# Shaping a helical minibinder against a DUF1801 protein

The target is a bacterial protein containing a DUF1801 domain, and the sequence here may cover only that domain. The binding site spans several strands and their neighboring loops, a surface rich in aromatic and positively charged side chains. Every structure and outcome below is a computed prediction, with no binding measurements behind it.

Target sequence: MRINAKTLDEYFAATGERKSDISQLHKIISSEVPDLKPYLFDGMSITMVGYGTMHYKSKSGREGDWPIIGLANQKNYISLYICLAKDGKYLPETYGDKLGKVNCGKSCIRFKKLSDLNLETTKFLLKEADKLSKDPSNYQF

Starting binder: DLLDELRRLFEELRREIKKMKNPELREIAMRKAEEIVKEMEREFAKNGDDDEVYDKFMYKYRDLAFEVLFGNFN

Predicted complex (target, then binder):
């Protein structure tokens, strides 16, 4: 969902009852991938905290910038985006069965609260995404 | 209401699909969007303004929006 925020602190303040979980996730991501600097990202009807940026050119003919990792507050859930693939599959969809009480799309992990998430597997995926992000040829799928 | 929000999101997504340069991927994406919207309308008609139905179709919206962005339809 869109969130009217101009700073990361304003974003976290606007997350309501999820502020503790989202703020703690932000600290975990920042600790695991410190070279991927956080910023506010506005996507397709979504405002999120982005970590690092990749420039992509897609088969659909779209070109632009997207966060390597994204943390979003949604109406009824939290989304963690990990937007890199290995061996033709996105990291979240590859490890979905090991991520805890979650719903996985291709590049996103959806959960209700931090305790639903398997942090060990999540930290592993964060580090894999950081590693893959260092070669821009990995931005095209 | 929850259904009206999803209708607006899928309308915006269809506009983005029309901007796709690859005509084969554009047709695949449009067909997926139409199928999701038909299923969404039926389930809201059956269940009303239900948060679980909303989440189900919000997930489908976000998945399709990502595929439209990156052109990965499998």

The binder has 74 residues in three helices, and its third helix supplies most of the contacts. Each design is built on, and compared with, the best one so far, called the reference.

## The end of helix 3 and its surroundings

D63Y/V68T/L69F is predicted to bind far worse. In the reference, binder Asp63 forms a salt bridge with target Arg110, the Val68 backbone hydrogen-bonds to target Ser60, and Leu69 rests against target Tyr56, Arg62 and Trp66. The variant has no reliable pose. Losing the charge or crowding the Leu69 site could be responsible, but the three effects cannot be separated.

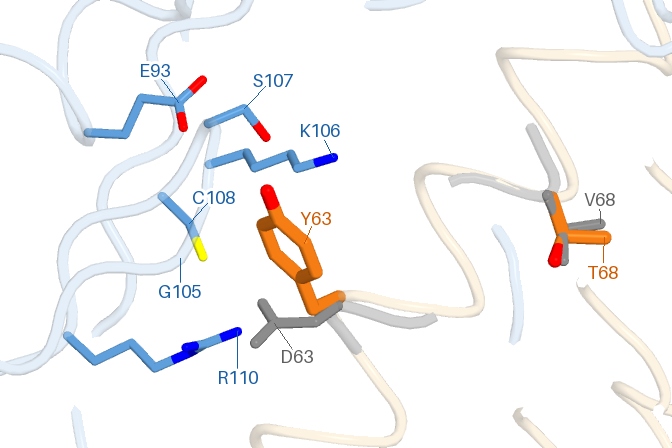
D63Y and V68T overlaid on the reference pose near target Lys106, Ser107 and Arg110, with old side chains gray, new ones orange and target residues blue. Dashes in these pictures mark polar contacts in a single prediction; some don't hold up in repeat predictions, and the text doesn't count them.

E67R brings a large predicted loss. Binder Glu67 pairs with target Lys106, whereas arginine puts a positive charge beside that lysine. The backbone hydrogen bond from binder Asn72 to the same lysine also disappears. Turning attraction into repulsion is the likely cause.

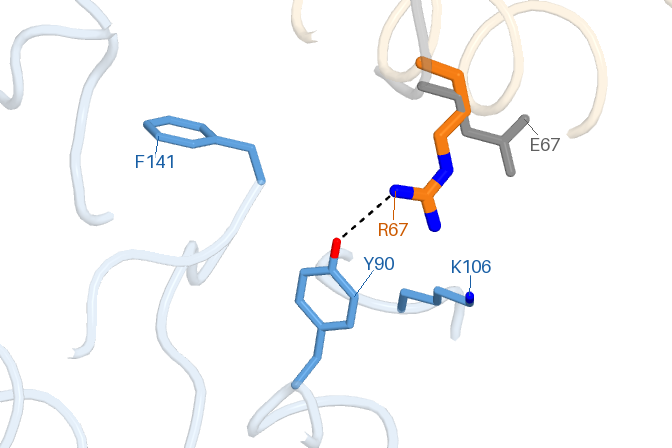
E67R with target Tyr90, Lys106 and Phe141.

E41K, on helix 2, is predicted to be harmless. Neither side chain keeps contact with the target, which probably explains why this charge reversal is tolerated. The starting design remains the reference.

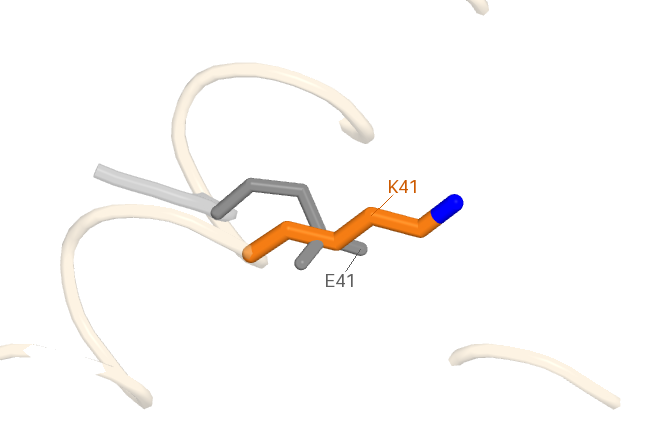
E41K, with no target residue close enough to draw.

N22R/L25F/G71P is predicted to bind more weakly. Binder Arg22 leans on target Ser60 and Pro71 on target Ser58, but Phe25 gives up the contact Leu25 made with target Lys59. The backbone hydrogen bonds from binder Val68 and Leu69 to target Ser60 and Ser58 vanish too. A rigid proline may distort the end of helix 3, though it is not tested alone.

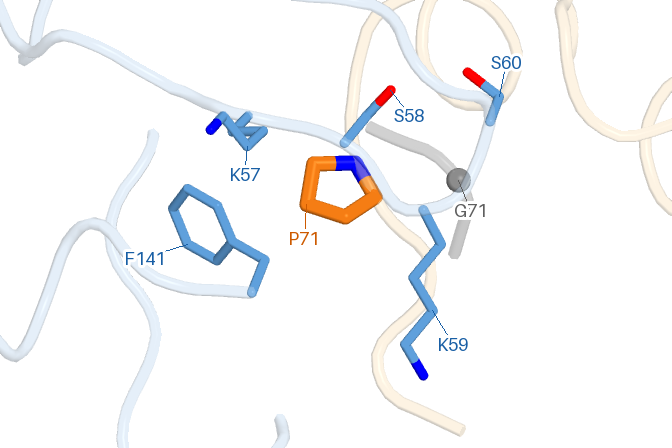
G71P beside target Ser58, Lys59 and Ser60.

With R62K/L69I/F70D, predicted affinity is far lower. Binder Arg62 originally hydrogen-bonds to the backbone of target Met44 and Ser45, while Leu69 and Phe70 both cover target Tyr56 and Trp66. No dependable pose emerges for the variant. Pushing a charged aspartate against that aromatic patch is a plausible cost, although the other substitutions may contribute.

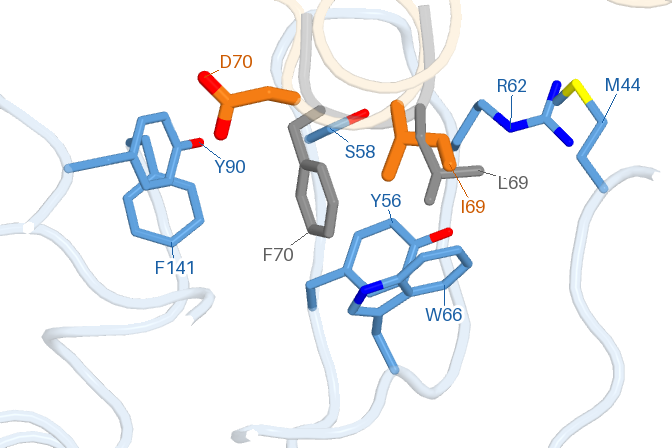
L69I and F70D overlaid on the reference pose, near target Tyr56, Trp66 and Phe141.

## Around target Tyr77 and Arg110

M58A leaves predicted binding about the same. Binder Met58 lies against target Tyr77, which alanine hardly reaches, so this packing appears dispensable. The reference stays as it is.

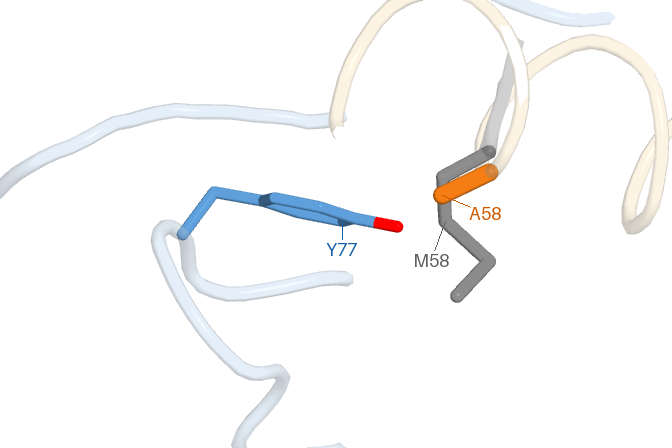
M58A next to target Tyr77.

L2N/P23K/R62E is predicted to bind better, and it becomes the reference. Binder Asn2 hydrogen-bonds to target Lys75, where leucine only packed, and position 23 stays clear of the target. Position 62 changes partners: arginine reached toward target Met44, Ser45 and Ile46, whereas glutamate hydrogen-bonds to target Gln74 and Tyr77 and forms a salt bridge with target Arg110. An acid suits this cluster of hydrogen-bond donors and positive charge, but the gain belongs to the three substitutions together.

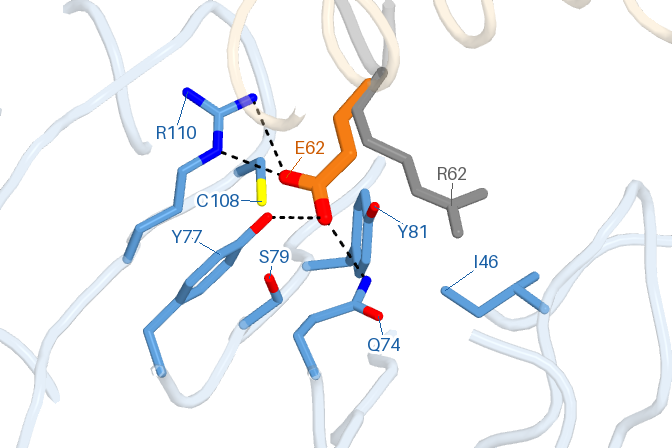
R62E among target Gln74, Tyr77, Ser79, Tyr81 and Arg110.

## Along helix 3 and on the outer surface

D55L/F66L/F70Y gives a predicted loss. Binder Leu55 still touches target Tyr77, but cannot keep the aspartate's hydrogen bond to target Asn76 or its salt bridge with target Lys112. Binder Leu66 trades target Tyr90 and Ser107 for target Trp66 and Tyr81. Binder Tyr70 retains target Tyr56 and Trp66 while losing Met54 and Phe141. Both the lost polar anchor and the reduced aromatic packing could matter.

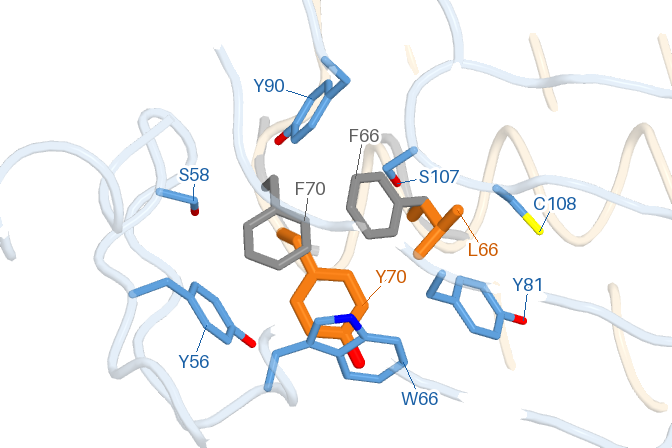
F70Y and F66L with target Tyr56, Trp66, Tyr81 and Tyr90.

E11R makes little predicted difference and is not kept. Binder position 11 has no lasting target contact with either charge. Nearby, binder Glu5 and Glu12 lose their links to target Lys75 and Ser45, at no evident cost.

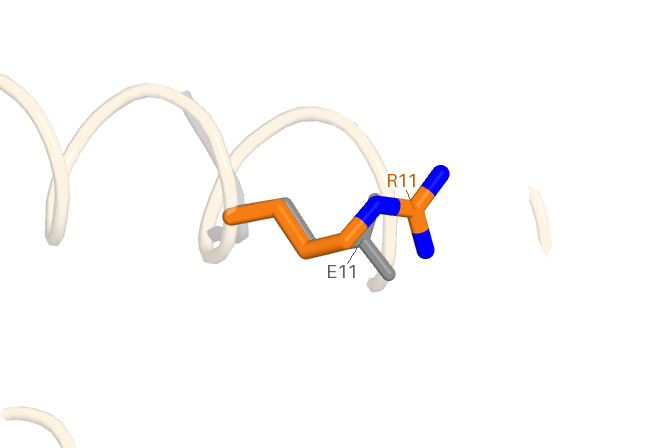
E11R, too far from the target for any of its residues to appear.

D51N is predicted to be neutral, leaving the reference unchanged. Both binder side chains only graze target Asn76, so the charge seems to contribute little here.

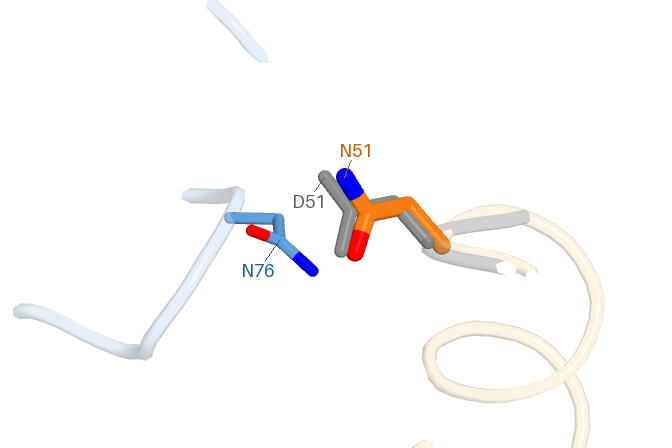
D51N near target Asn76.

## The pocket by target Tyr81

N22Q/Y59W/F66W is predicted to bind worse. Binder Gln22 merely brushes target Lys59. Binder Trp59 preserves the tyrosine's packing against target Tyr77, Asn103 and Arg110, but loses its backbone hydrogen bond to Arg110. At binder position 66, tryptophan adds contacts with target Trp66, Tyr81 and Cys83, plus a hydrogen bond to Tyr90. Meanwhile binder Met58 and Glu62 stop packing against target Tyr77. The larger rings may keep the helix from seating well, despite touching more of the target.

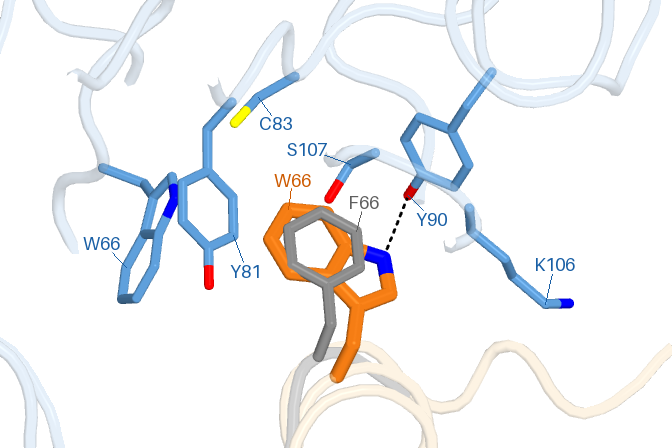
F66W among target Trp66, Tyr81, Cys83 and Tyr90.

F66T is predicted to bind more tightly and is carried forward as the reference. Binder Phe66 sat against target Tyr90 and Ser107, while the smaller threonine meets target Tyr81. Elsewhere, binder Asn22 and Leu25 gain contacts with target Ser60, including a backbone hydrogen bond from Asn22, although binder Leu69 leaves target Tyr56. Less bulk may let the whole binder settle better. That reading is consistent with the weaker leucine and tryptophan designs, though both carried other substitutions.

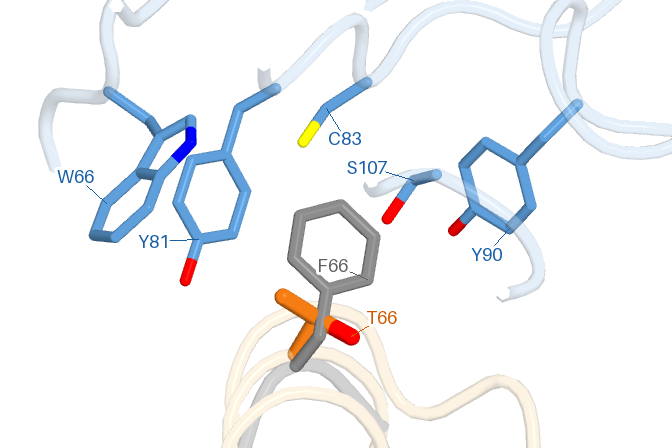
F66T with target Trp66, Tyr81, Tyr90 and Ser107.

For E62I, the predicted loss is large. Binder Glu62 now hydrogen-bonds to target Gln74, Tyr77, Ser79 and Tyr81, alongside its salt bridge with Arg110. Isoleucine offers only packing against Tyr81. Because this substitution comes alone, it is strong evidence that the glutamate's polar network supports the modelled interface.

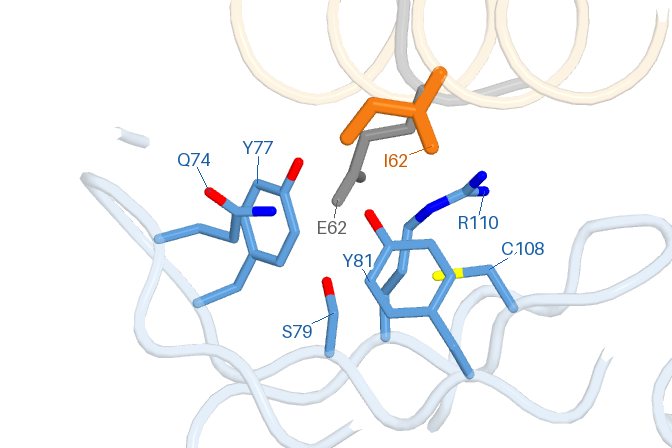
E62I facing target Gln74, Tyr77, Ser79, Tyr81 and Arg110.

## Helix 1 and the edges of the interface

E11R, tried on the current reference, again leaves predicted affinity essentially unchanged and is set aside. Position 11 remains out of contact, and a hydrogen bond between binder Asn72 and target Tyr90 drops out with no apparent penalty.

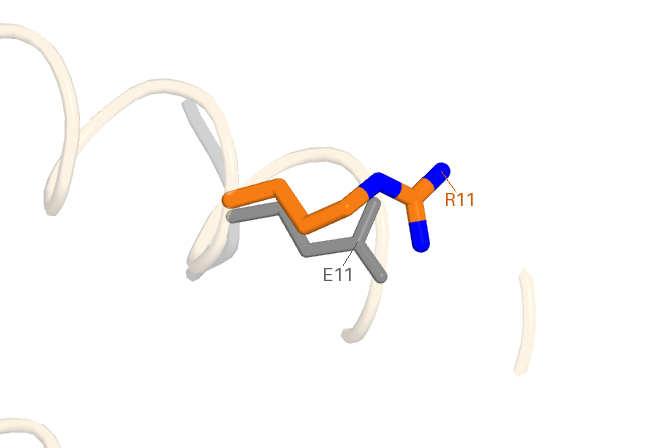
E11R, again with no target residue within drawing range.

R15K/E35K/E52K is predicted to be harmless, and the reference stands. None of these binder positions engages the target steadily, before or after. The backbone hydrogen bonds from binder Val68 and Leu69 disappear here as well, so their loss alone probably does not explain the weaker designs that lack them.

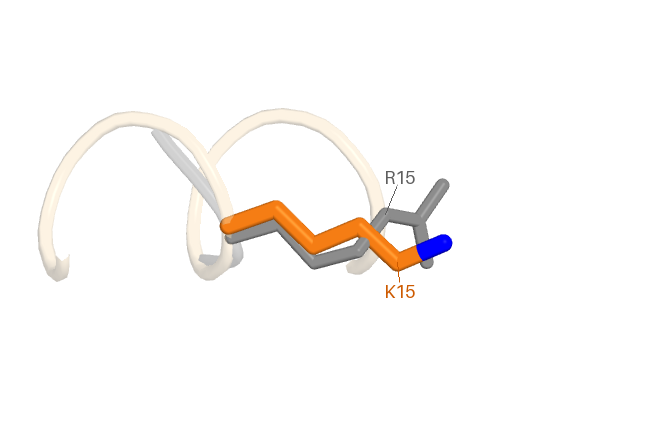
R15K, with no target residue near enough to show.

With E12V/E16D/Y59N, predicted affinity is lower. Binder Val12 exchanges a salt bridge with target Arg2 and a hydrogen bond to target Ser45 for packing against target Met44. Binder Asp16 keeps the salt bridge with target Arg62 but no longer reaches Met44. Binder Asn59 hydrogen-bonds to target Tyr77 and still contacts Arg110, yet lacks the tyrosine ring's packing against Tyr77 and Asn103. The missing ring and the lost charge are both reasonable suspects.

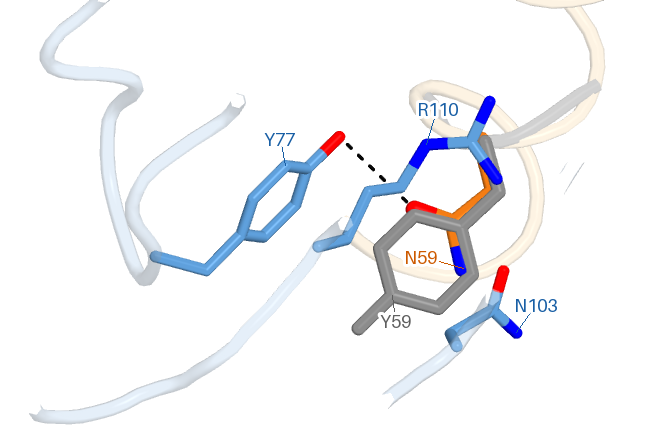
Y59N with target Tyr77, Asn103 and Arg110.

D50S produces no clear predicted change and is not adopted. This binder loop position has no stable target contact as aspartate or serine.

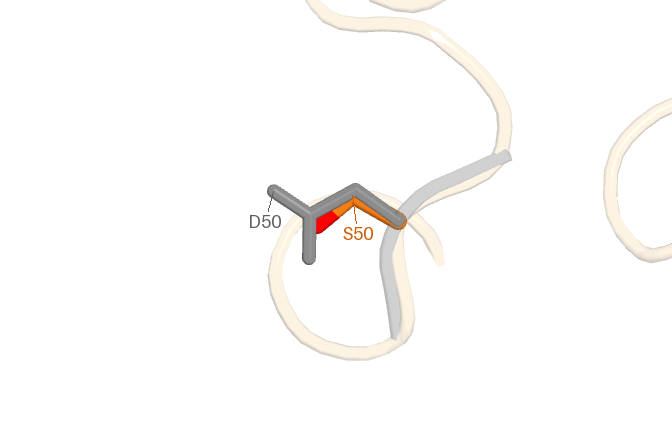
D50S, with no target residue close enough to draw.

E39D is also predicted to be neutral. Shortening this acid on binder helix 2 preserves its charge, and neither version holds a contact with the target.

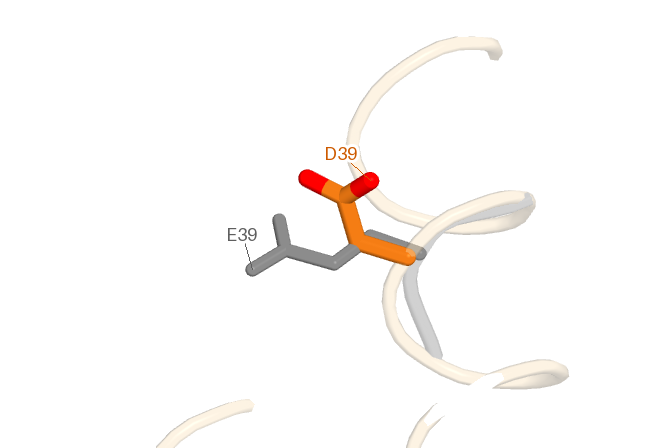
E39D, shown without any nearby target residue.

## The whole interface

The best design combines L2N/P23K/R62E with F66T. It is predicted to bind far better than the starting binder, with a confidently modelled interface.

Final binder: DNLDELRRLFEELRREIKKMKNKELREIAMRKAEEIVKEMEREFAKNGDDDEVYDKFMYKYEDLATEVLFGNFN

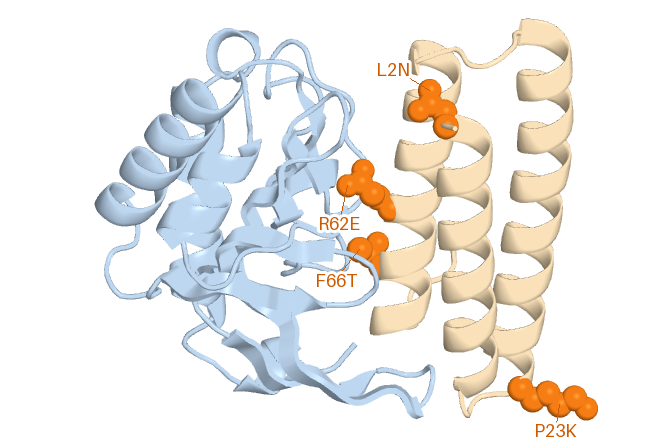
The final complex, with the target pale blue, the binder pale orange and side chains that differ from the start as orange spheres.

The predictions favor a binder whose third helix presents acids to the target's positive charges. The clearest cases are binder Glu62, among target Gln74, Tyr77, Ser79, Tyr81 and Arg110, and binder Glu67, opposite target Lys106. Binder Asp55 and Asp63 pair with target Lys112 and Arg110, and Glu12 and Glu16 on helix 1 with target Arg2 and Arg62, although these are only tested in combinations.

At binder position 66, the predictions favor a small threonine over phenylalanine. They also support keeping binder Tyr59 against target Tyr77 and Arg110, and Leu69 and Phe70 on the aromatic patch around target Trp66, again on evidence from grouped substitutions. Binder Met58 and positions away from the interface appear forgiving.

The main things to avoid are a hydrophobic replacement for binder Glu62 and a positive charge at binder position 67. More tentatively, the predictions disfavor added bulk at binder position 66, an acid at 70 and a proline at 71.